# Shaping a minibinder against a Streptomyces anti-sigma factor antagonist

A tryptophan on a β-strand is the landmark of this site, with a proline just before it and the side of a helix close by. The target is an anti-sigma factor antagonist from Streptomyces, and the binder was a helical miniprotein of 69 residues. All structures and binding outcomes here were computed, and none was measured.

Target sequence: MKVRPLHLTPRWADGGLLIVEAEGVFDAASAPALCEPLVRLLRVGHRHFVVDVQQVTGIDRAGVQLLAATRRTIRAAGGVLTVVVGPDTRSAFHAADVDRSAFLYPDLGEASRACKKVSDAGG

Starting binder: SEVERFARLLRRDYPEISEAMAEIIVEAFRSALRGDKSGPRSAAFFLFEYYGDRSPELRRLVEEALRRN

Computed backbone of the complex, before any changes:
């Protein structure tokens, strides 16, 4: 009955990019554990975040909506949040009426490149 | 290890930090020790600005790691 808690694996990549991989359940009870640190880092100047939810097994409307709200907060402060989704987690975003191609990506490489915003790269 | 020492001092001196944030900060320290310059500066700045500078030994470890890289 009790689902697994949310497990987070953070890492830092070139360009000041924080990548957080999530596993387990992403719902109203667990989503703040991911989203709160991002907002706190935003407040002290960090601007580039990638959240990878491909391995999340239980994601609901409340979790999706908190992540979307977090993205709006980051964007309003001049930052970028991109999210890596798989088929199951992408469906949860669509069901919650959050299916914005501008921040959902099918793989980490695309999400990371979009987050870094390399204007001269062409690629 | 030095990362284990950092993690113990962080838990000792900043017990109020959530598990997720602590992991982010510890990983930034680990990355700095490996020579990765990208994330550690932001995480170190966050720790001391947001939670206060209450651990001279922890600050020393952070500053040494950032200086070497």
């Amino acid at each position: 009955m009790k689902v697994r808690p949310l497990h987070l694996t953070p890492r830092w990549a070139d360009g000041g990019l924080l990548i957080v991989e999530a596993e387990g359940v992403f719902d109203a009870a667990s989503a703040p554990a991911l989203c709160e640190p991002l907002v706190r880092l935003l407040r002290v100047g960090h601007r580039h975040f990638v959240v990878d939810v491909q391995q999340v097994t239980g994601i609901d409307r409340a979790g999706v909506q908190l992540l979307a709200a977090t993205r709006r907060t980051i964007r309003a402060a001049g930052g970028v949040l991109t999210v890596v989704v798989g088929p199951d987690t992408r469906s949860a975003f669509h069901a919650a009426d959050v299916d914005r191609s501008a921040f959902l990506y099918p793989d980490l490489g695309e999400a990371s490149r979009a987050c870094k915003k390399v204007s001269d790269a062409g690629g | 290890s030095e990362v284990e020492r950092f993690a113990r001092l962080l838990r000792r001196d900043y017990p109020e930090i959530s598990e997720a944030m602590a992991e982010i900060i510890v990983e930034a320290f680990r990355s700095a020790l490996r020579g990765d310059k990208s994330g550690p500066r932001s995480a170190a700045f966050f720790l001391f600005e947001y939670y206060g500078d209450r651990s001279p030994e922890l600050r020393r470890l952070v500053e040494e790691a950032l200086r070497r890289n």

In the starting model, the binder's second helix lay against target Pro10 and Trp12 and reached across to Pro37, Arg40 and Leu41 on the target helix. The binder's third helix ran from the target loop at Asp14 toward target Val44. Each trial made substitutions in the reference, meaning the best binder up to that point.

## Trial 1: I24L/S38K/F46P/Y51D

Binder Ile24 sat among target Pro10, Trp12, Leu18 and Leu41, with a backbone hydrogen bond to Trp12. Binder Ser38 hydrogen-bonded to the target's Ala13 backbone, Phe46 covered target Leu41 and Val44, and Tyr51 grazed target Arg40. For predicted binding, I24L/S38K/F46P/Y51D was severely detrimental, and the start remained the reference. The variant could not be placed reliably. Proline within a helix is an obvious suspect, though any of the four could have contributed.

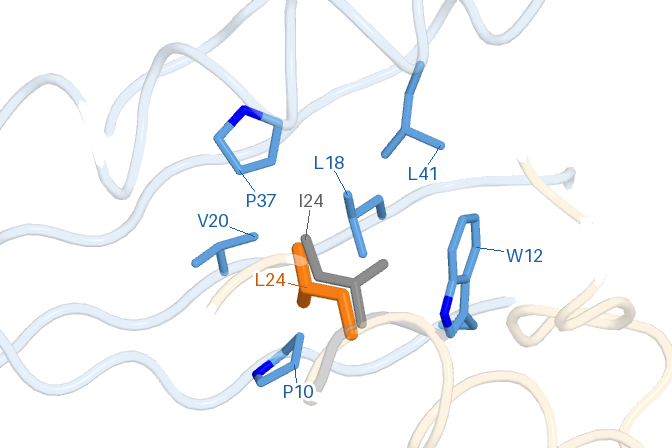
I24L in superposition near target Pro10, Trp12, Leu18 and Leu41, with the old side chain gray, the new one orange and target residues blue. Only one of the repeated predictions is pictured each time, with dashes for its possible hydrogen bonds; the description keeps to bonds found in a majority of the models.

## Trial 2: E23A

Glu23, on the binder's second helix, rested against target Pro10. With E23A present, the binder's hold was predicted to tighten, and this variant became the reference. Ala23 kept the proline contact, although binder Ala43 lost its packing against target Trp12. A small, helix-favoring residue probably suited the nonpolar ring better than a carboxylate that prefers water.

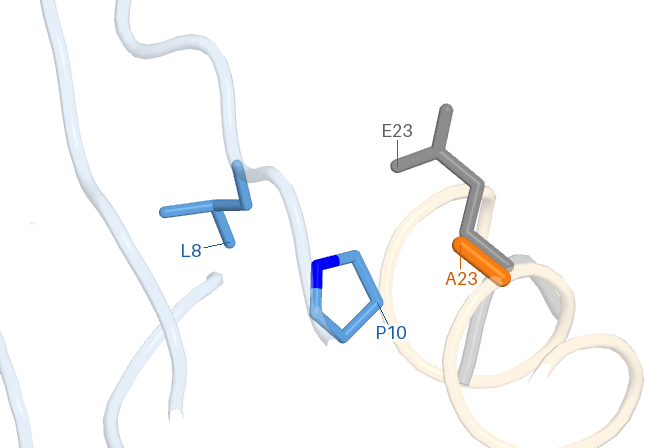
E23A beside target Leu8 and Pro10.

## Trial 3: A20G

Binder Ala20 lightly brushed target Leu8, Ala33 and Pro37. With A20G set against the reference, the predicted advantage went to the reference. Gly20 retained only a faint contact with Leu8. Removing the methyl group likely cost a little packing and made the second helix more flexible.

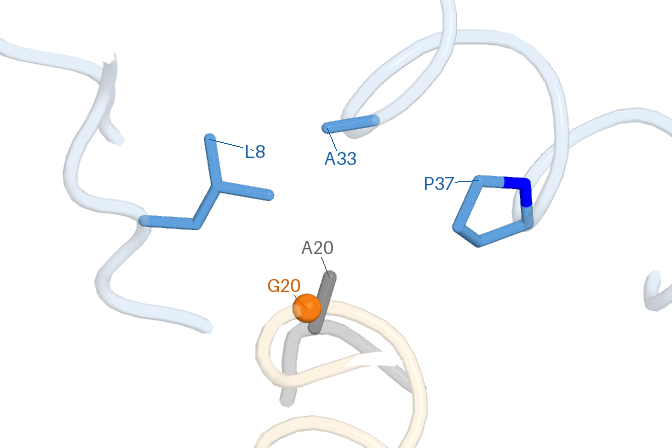
A20G among target Leu8, Ala33 and Pro37.

## Trial 4: I24V/E27D/R34K/F46Q

Binder Ile24 occupied the hydrophobic patch beside target Trp12, Glu27 lay on target Pro10, and Arg34 had no regular partner. Binder Phe46 now leaned on target Arg40 and Val44. The computed affinity of I24V/E27D/R34K/F46Q appeared far lower than that of the reference, and no dependable binding mode emerged. Shortening both residues 24 and 27 may have undermined packing along the strand, but their effects cannot be separated from the other two.

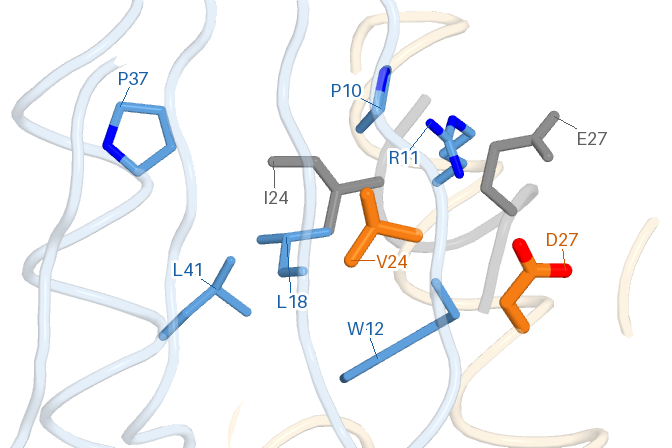
I24V and E27D with target Pro10, Arg11, Trp12, Leu18 and Leu41.

## Trial 5: A23Y

A23Y put an aromatic ring where the binder's alanine met target Pro10. The prediction flagged a loss of affinity, so alanine stayed. Tyr23 still lay against the proline but found no additional partner. Since alanine also outperformed glutamate, extra bulk here seemed to bring a cost without useful packing.

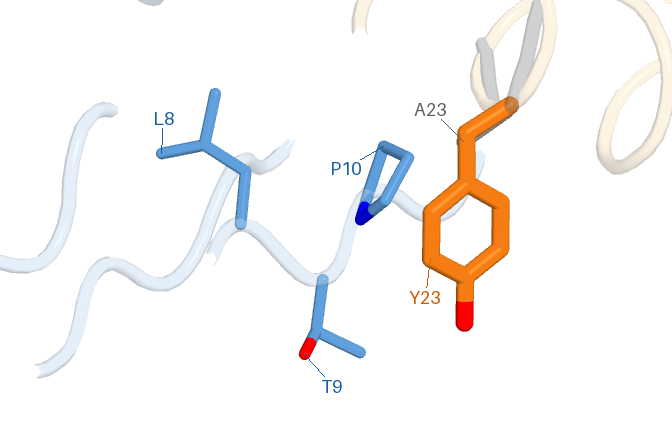
A23Y next to target Leu8, Thr9 and Pro10.

## Trial 6: G39K

Gly39, early in the binder's third helix, just reached target Trp12 and Gly16. If tested, G39K would be expected to come out behind the reference. Lys39 made only glancing contacts with target Gly16 and His46. The long, charged chain may have been awkward to accommodate with no acidic partner.

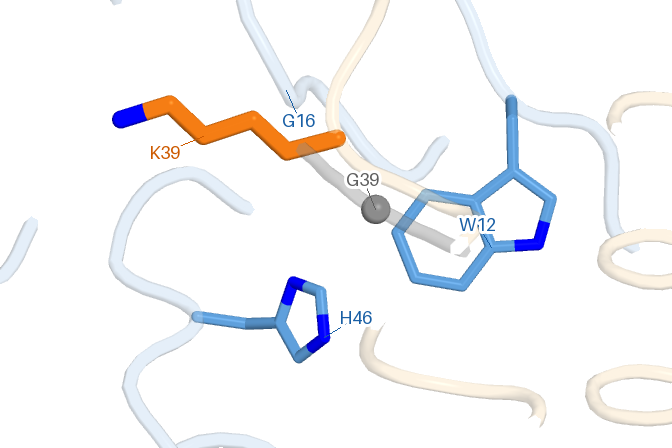
G39K near target Trp12, Gly16 and His46.

## Trial 7: E27K

E27K reversed the charge of the binder glutamate lying against target Pro10. It was strongly detrimental to modelled binding, leaving no trustworthy placement of the binder. Repulsion from nearby target Arg11 is conceivable, but Glu27 had shown no salt bridge to it, so the contacts do not explain a loss this large.

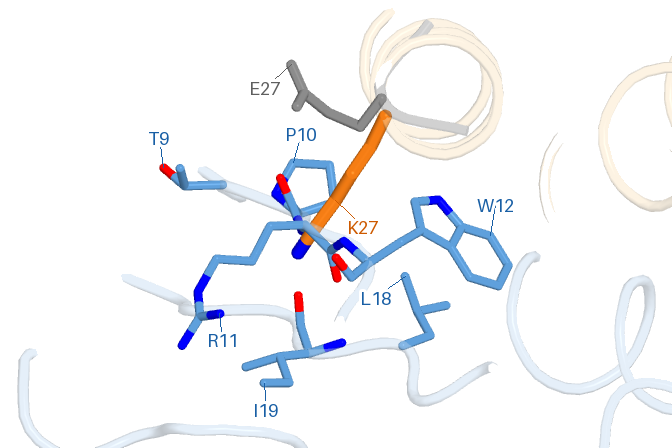
E27K in superposition near target Pro10, Arg11 and Trp12.

## Trial 8: E27I/R34A/D36M/S38A

In the reference, binder Glu27 met target Pro10, Arg34 had no stable contact, loop residue Asp36 skimmed target Ala13, and Ser38 hydrogen-bonded to the target's Gly16 backbone. With E27I/R34A/D36M/S38A in place, the binder's grip was predicted to loosen greatly. The model settled on no convincing complex. Losing Glu27 is a plausible cause, given E27K, but three other polar side chains disappeared with it.

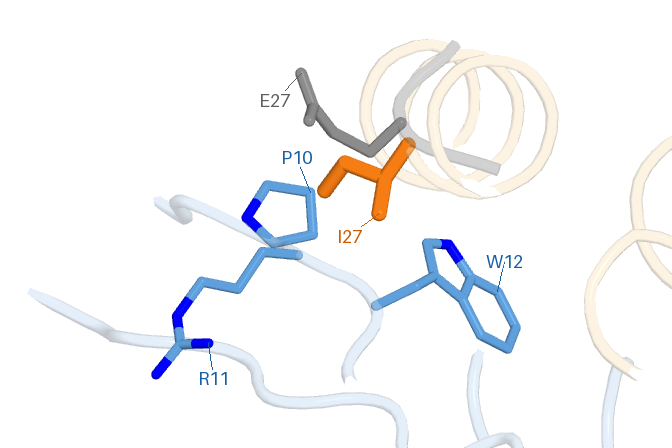
E27I in superposition beside target Pro10, Arg11 and Trp12.

## Trial 9: I24Q

I24Q changed only the binder residue nestled among target Pro10, Trp12, Leu18 and Leu41. The computed comparison favored the reference by a wide margin, and the variant's position on the target was uncertain. Burying an amide among these nonpolar groups would probably cost its hydrogen bonds to water while sacrificing the fit of isoleucine.

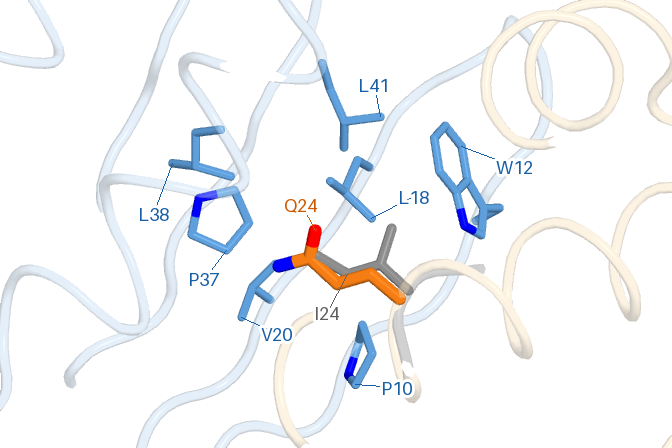
I24Q in superposition among target Pro10, Trp12, Leu18 and Leu41.

## Trial 10: A20V

A20V enlarged the binder alanine at the fringe of target Leu8, Ala33 and Pro37. Predicted affinity seemed about the same, and the reference was kept. Val20 did make fuller contact with Leu8. That gain may have been offset by valine's weaker preference for a helix.

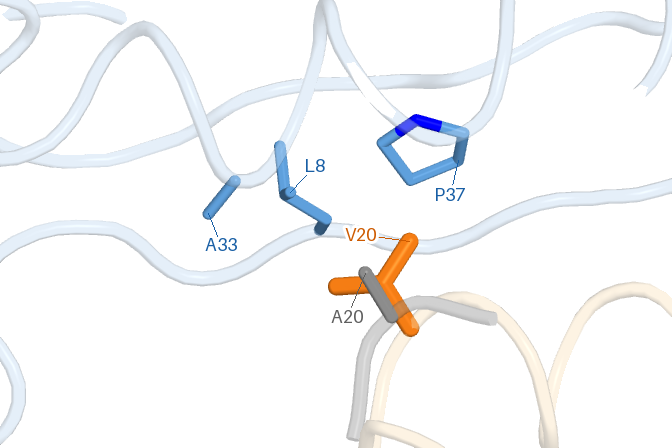
A20V facing target Leu8, Ala33 and Pro37.

## Trial 11: S31G

Ser31, late in the binder's second helix, made marginal contact with target Trp12. S31G registered as roughly neutral for computed affinity and was not carried forward. Gly31 had no persistent partner, which suggests that the serine's touch had contributed little.

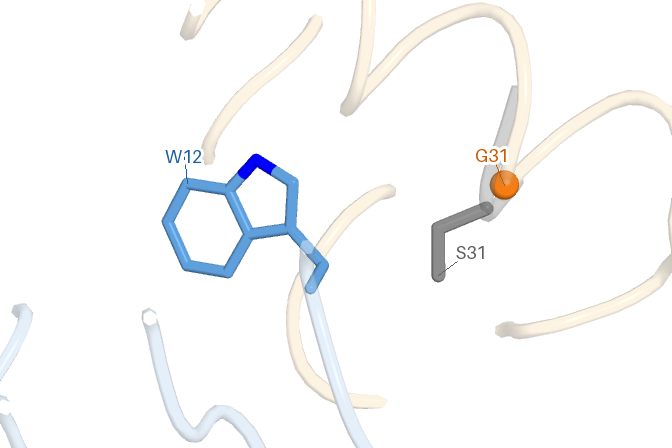
S31G beside target Trp12.

## Trial 12: S38A/S42I/F45N/F46A

Along the binder's third helix, Ser38 bonded to the target's Gly16 backbone, Ser42 grazed target Val44 and His46, Phe45 lacked a steady partner, and Phe46 lay on target Arg40 and Val44. In a test, S38A/S42I/F45N/F46A would be expected to finish ahead of the reference, and all four substitutions were carried forward.

Ile42 now packed against target Gly45 and His46, and binder Met21 regained contact with target Leu41. The others touched only lightly: Ala38 at target Gly16, Asn45 at target Val44, and Ala46 at target Leu41 and Val44. New packing at the loop and reduced bulk nearby may have seated the helix better, but the gain belongs to the set.

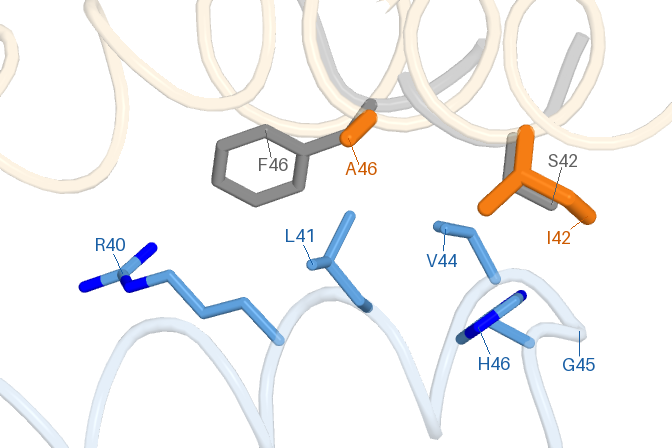
S42I and F46A with target Arg40, Leu41, Val44, Gly45 and His46.

## Trial 13: P40L

Binder Pro40, in the third helix, made no lasting contact with the target. P40L was beneficial for predicted binding and joined the reference. Leu40 made no lasting contact either, so the contacts offer no explanation. Replacing proline restores a backbone amide hydrogen, which might have steadied the helix that presents binder Ile42.

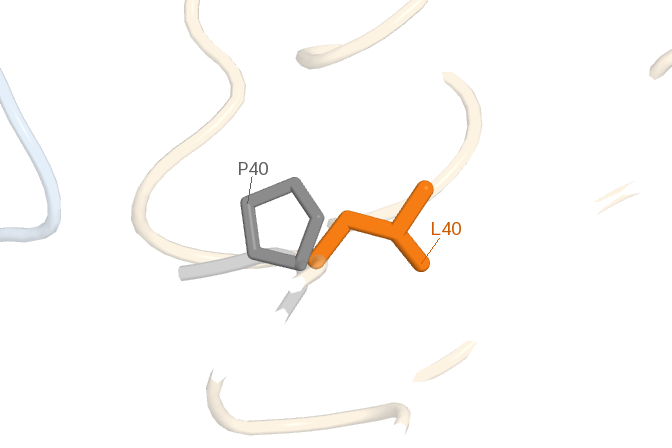
P40L on the binder, with no target residue close enough to be drawn.

## Trial 14: M21S

Binder Met21 stretched across Pro37, Arg40 and Leu41 on the target helix. With M21S present, the modelled hold loosened, and methionine was retained. Ser21 scarcely reached Pro37, while binder Ala46 settled against target Val44. A short polar side chain apparently could not replace methionine's long, adaptable nonpolar surface.

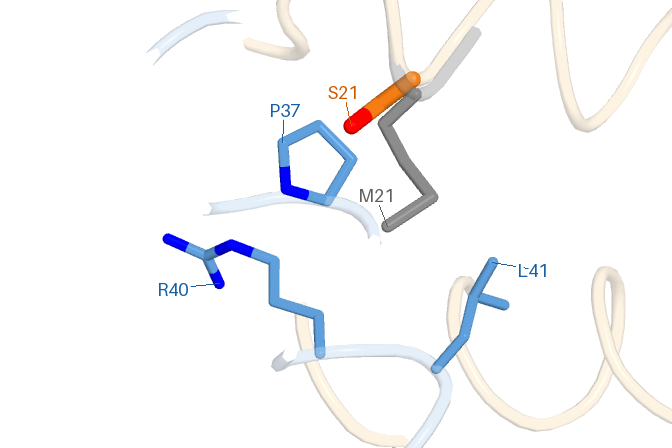
M21S opposite target Pro37, Arg40 and Leu41.

## Trial 15: A28W

Binder Ala28, on the second helix, sat directly against target Trp12. Between A28W and the reference, the predicted advantage lay heavily with the reference. No credible docked arrangement was found for the variant. A second indole most likely could not fit into space that had held a methyl group.

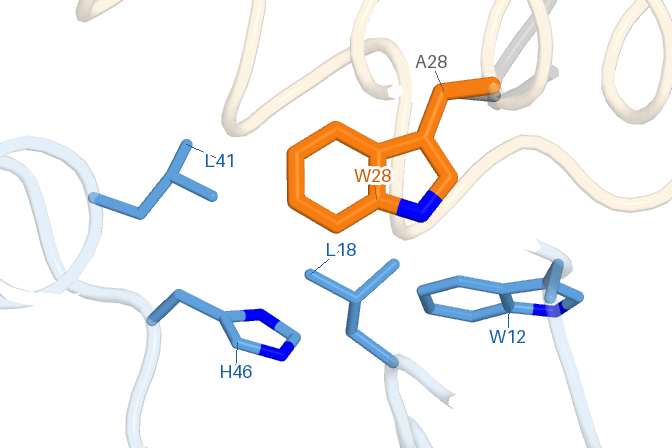
A28W with target Trp12, Leu18, Leu41 and His46.

## Trial 16: A38E/I42D/N45D/A46P

Binder Ala38 now rested on target Gly15 and Ile42 on target His46. Binder Asn45 and Ala46 both brushed target Val44, the latter also reaching target Leu41. The predicted affinity of A38E/I42D/N45D/A46P looked far lower than that of the reference.

The binder docked differently, with Glu38 in a salt bridge to target Arg72, Asp42 and Asp45 at target Gln65, and Pro46 against target Ala62, Gln65 and Leu66. Three acids and a proline probably spoiled the third helix's original binding face, and the new contacts did not compensate.

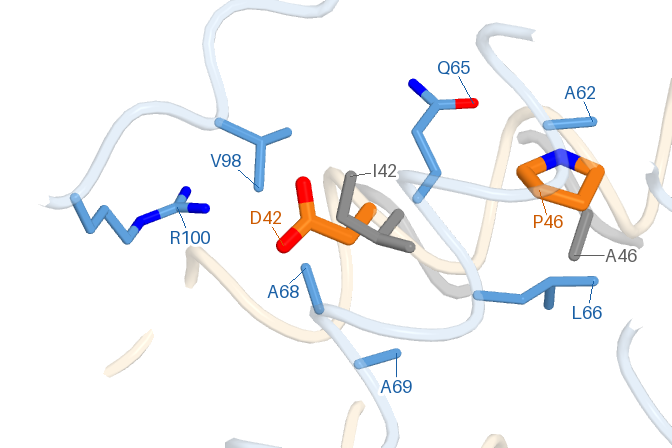
I42D and A46P in superposition near target Ala62, Gln65 and Leu66.

## Trial 17: A28I

A28I placed a branched side chain where the binder's alanine met target Trp12. The calculation flagged a large loss of affinity. Ile28 still contacted Trp12, but binder Ile24 lost both its packing and its backbone hydrogen bond to that tryptophan. Binder Ser31 gained packing on Trp12, and binder Ile42 on target Val44 and Gly45, without making up the difference. The added bulk seemed to wedge the tryptophan away from Ile24.

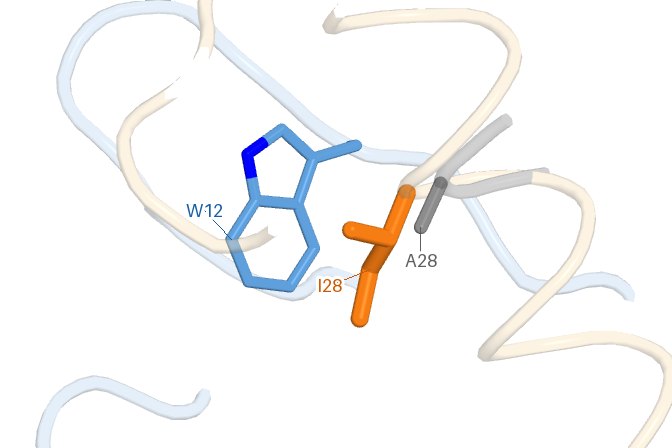
A28I against target Trp12.

## Trial 18: I42V

I42V trimmed one carbon from the binder side chain resting on target His46. If tested, it would be expected to come out about level with the reference, which kept isoleucine. Val42 preserved the histidine contact, so the extra carbon was probably dispensable.

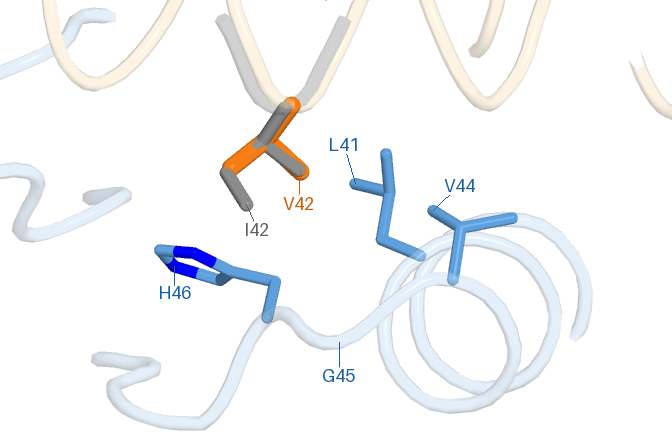
I42V near target Leu41, Val44, Gly45 and His46.

## Trial 19: A28Y

A28Y introduced a phenol ring at the binder alanine facing target Trp12. For computed binding it was highly detrimental, and the reference stood. The binder could no longer be positioned with confidence. As with tryptophan and isoleucine, lack of room is the simplest reading.

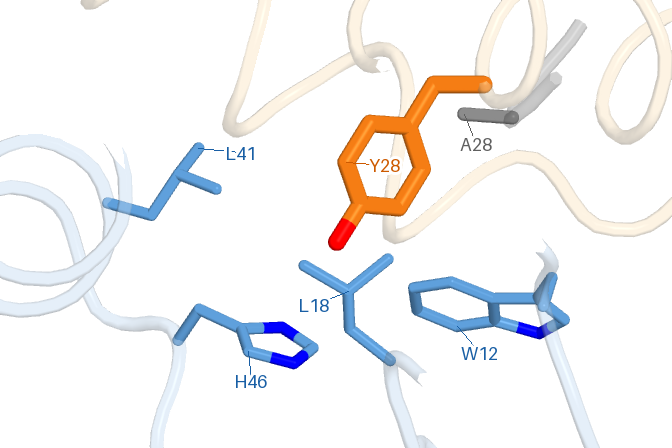
A28Y with target Trp12, Leu18, Leu41 and His46.

## The resulting design

The best design was the variant from trial 13, carrying E23A/S38A/P40L/S42I/F45N/F46A. Its predicted binding was far better than that of the start, and its interface was modelled with confidence.

Final binder: SEVERFARLLRRDYPEISEAMAAIIVEAFRSALRGDKAGLRIAANALFEYYGDRSPELRRLVEEALRRN

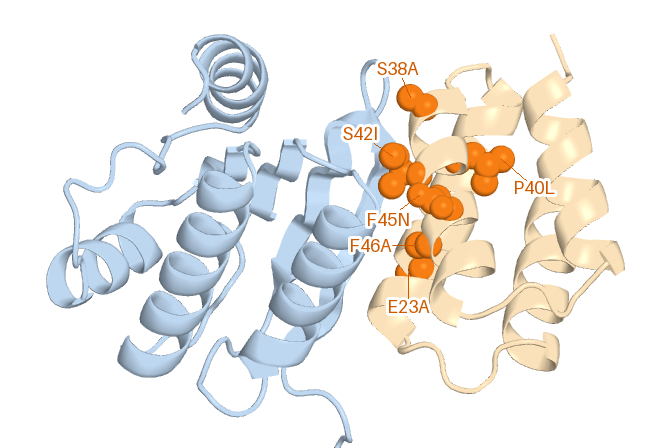
The final complex, with the target pale blue, the binder pale orange and side chains that differ from the start as orange spheres.

## What this target wants from a binder

The predictions favor a close nonpolar fit around target Trp12. Binder Ile24 carried the center, joining target Pro10, Trp12, Leu18 and Leu41, while Ala28 appeared to leave just enough room for the tryptophan. A long hydrophobic residue, methionine, was preferred at binder position 21 to span the target helix. Beside target Pro10, the models favored alanine at binder position 23 and glutamate at 27, the latter for reasons that remain unclear.

On the binder's third helix, the predictions favor isoleucine or valine at 42 against target His46, in combination with Ala38, Asn45 and Ala46, and leucine over proline at 40. At the rim, binder Asp36 hydrogen-bonded to the backbone of target Asp14 and Gly15, and binder Tyr50 and Tyr51 engaged target Arg40, though none was varied alone. The binder tolerated valine at 20 and glycine at 31.

The predictions argue most strongly against bulk at binder position 28, a polar residue such as glutamine at 24, and lysine at 27. They also disfavor glycine at 20, serine at 21, tyrosine at 23 and lysine at 39. Proline at 46 appeared only in combinations, both predicted to bind far worse, and is best avoided within that helix.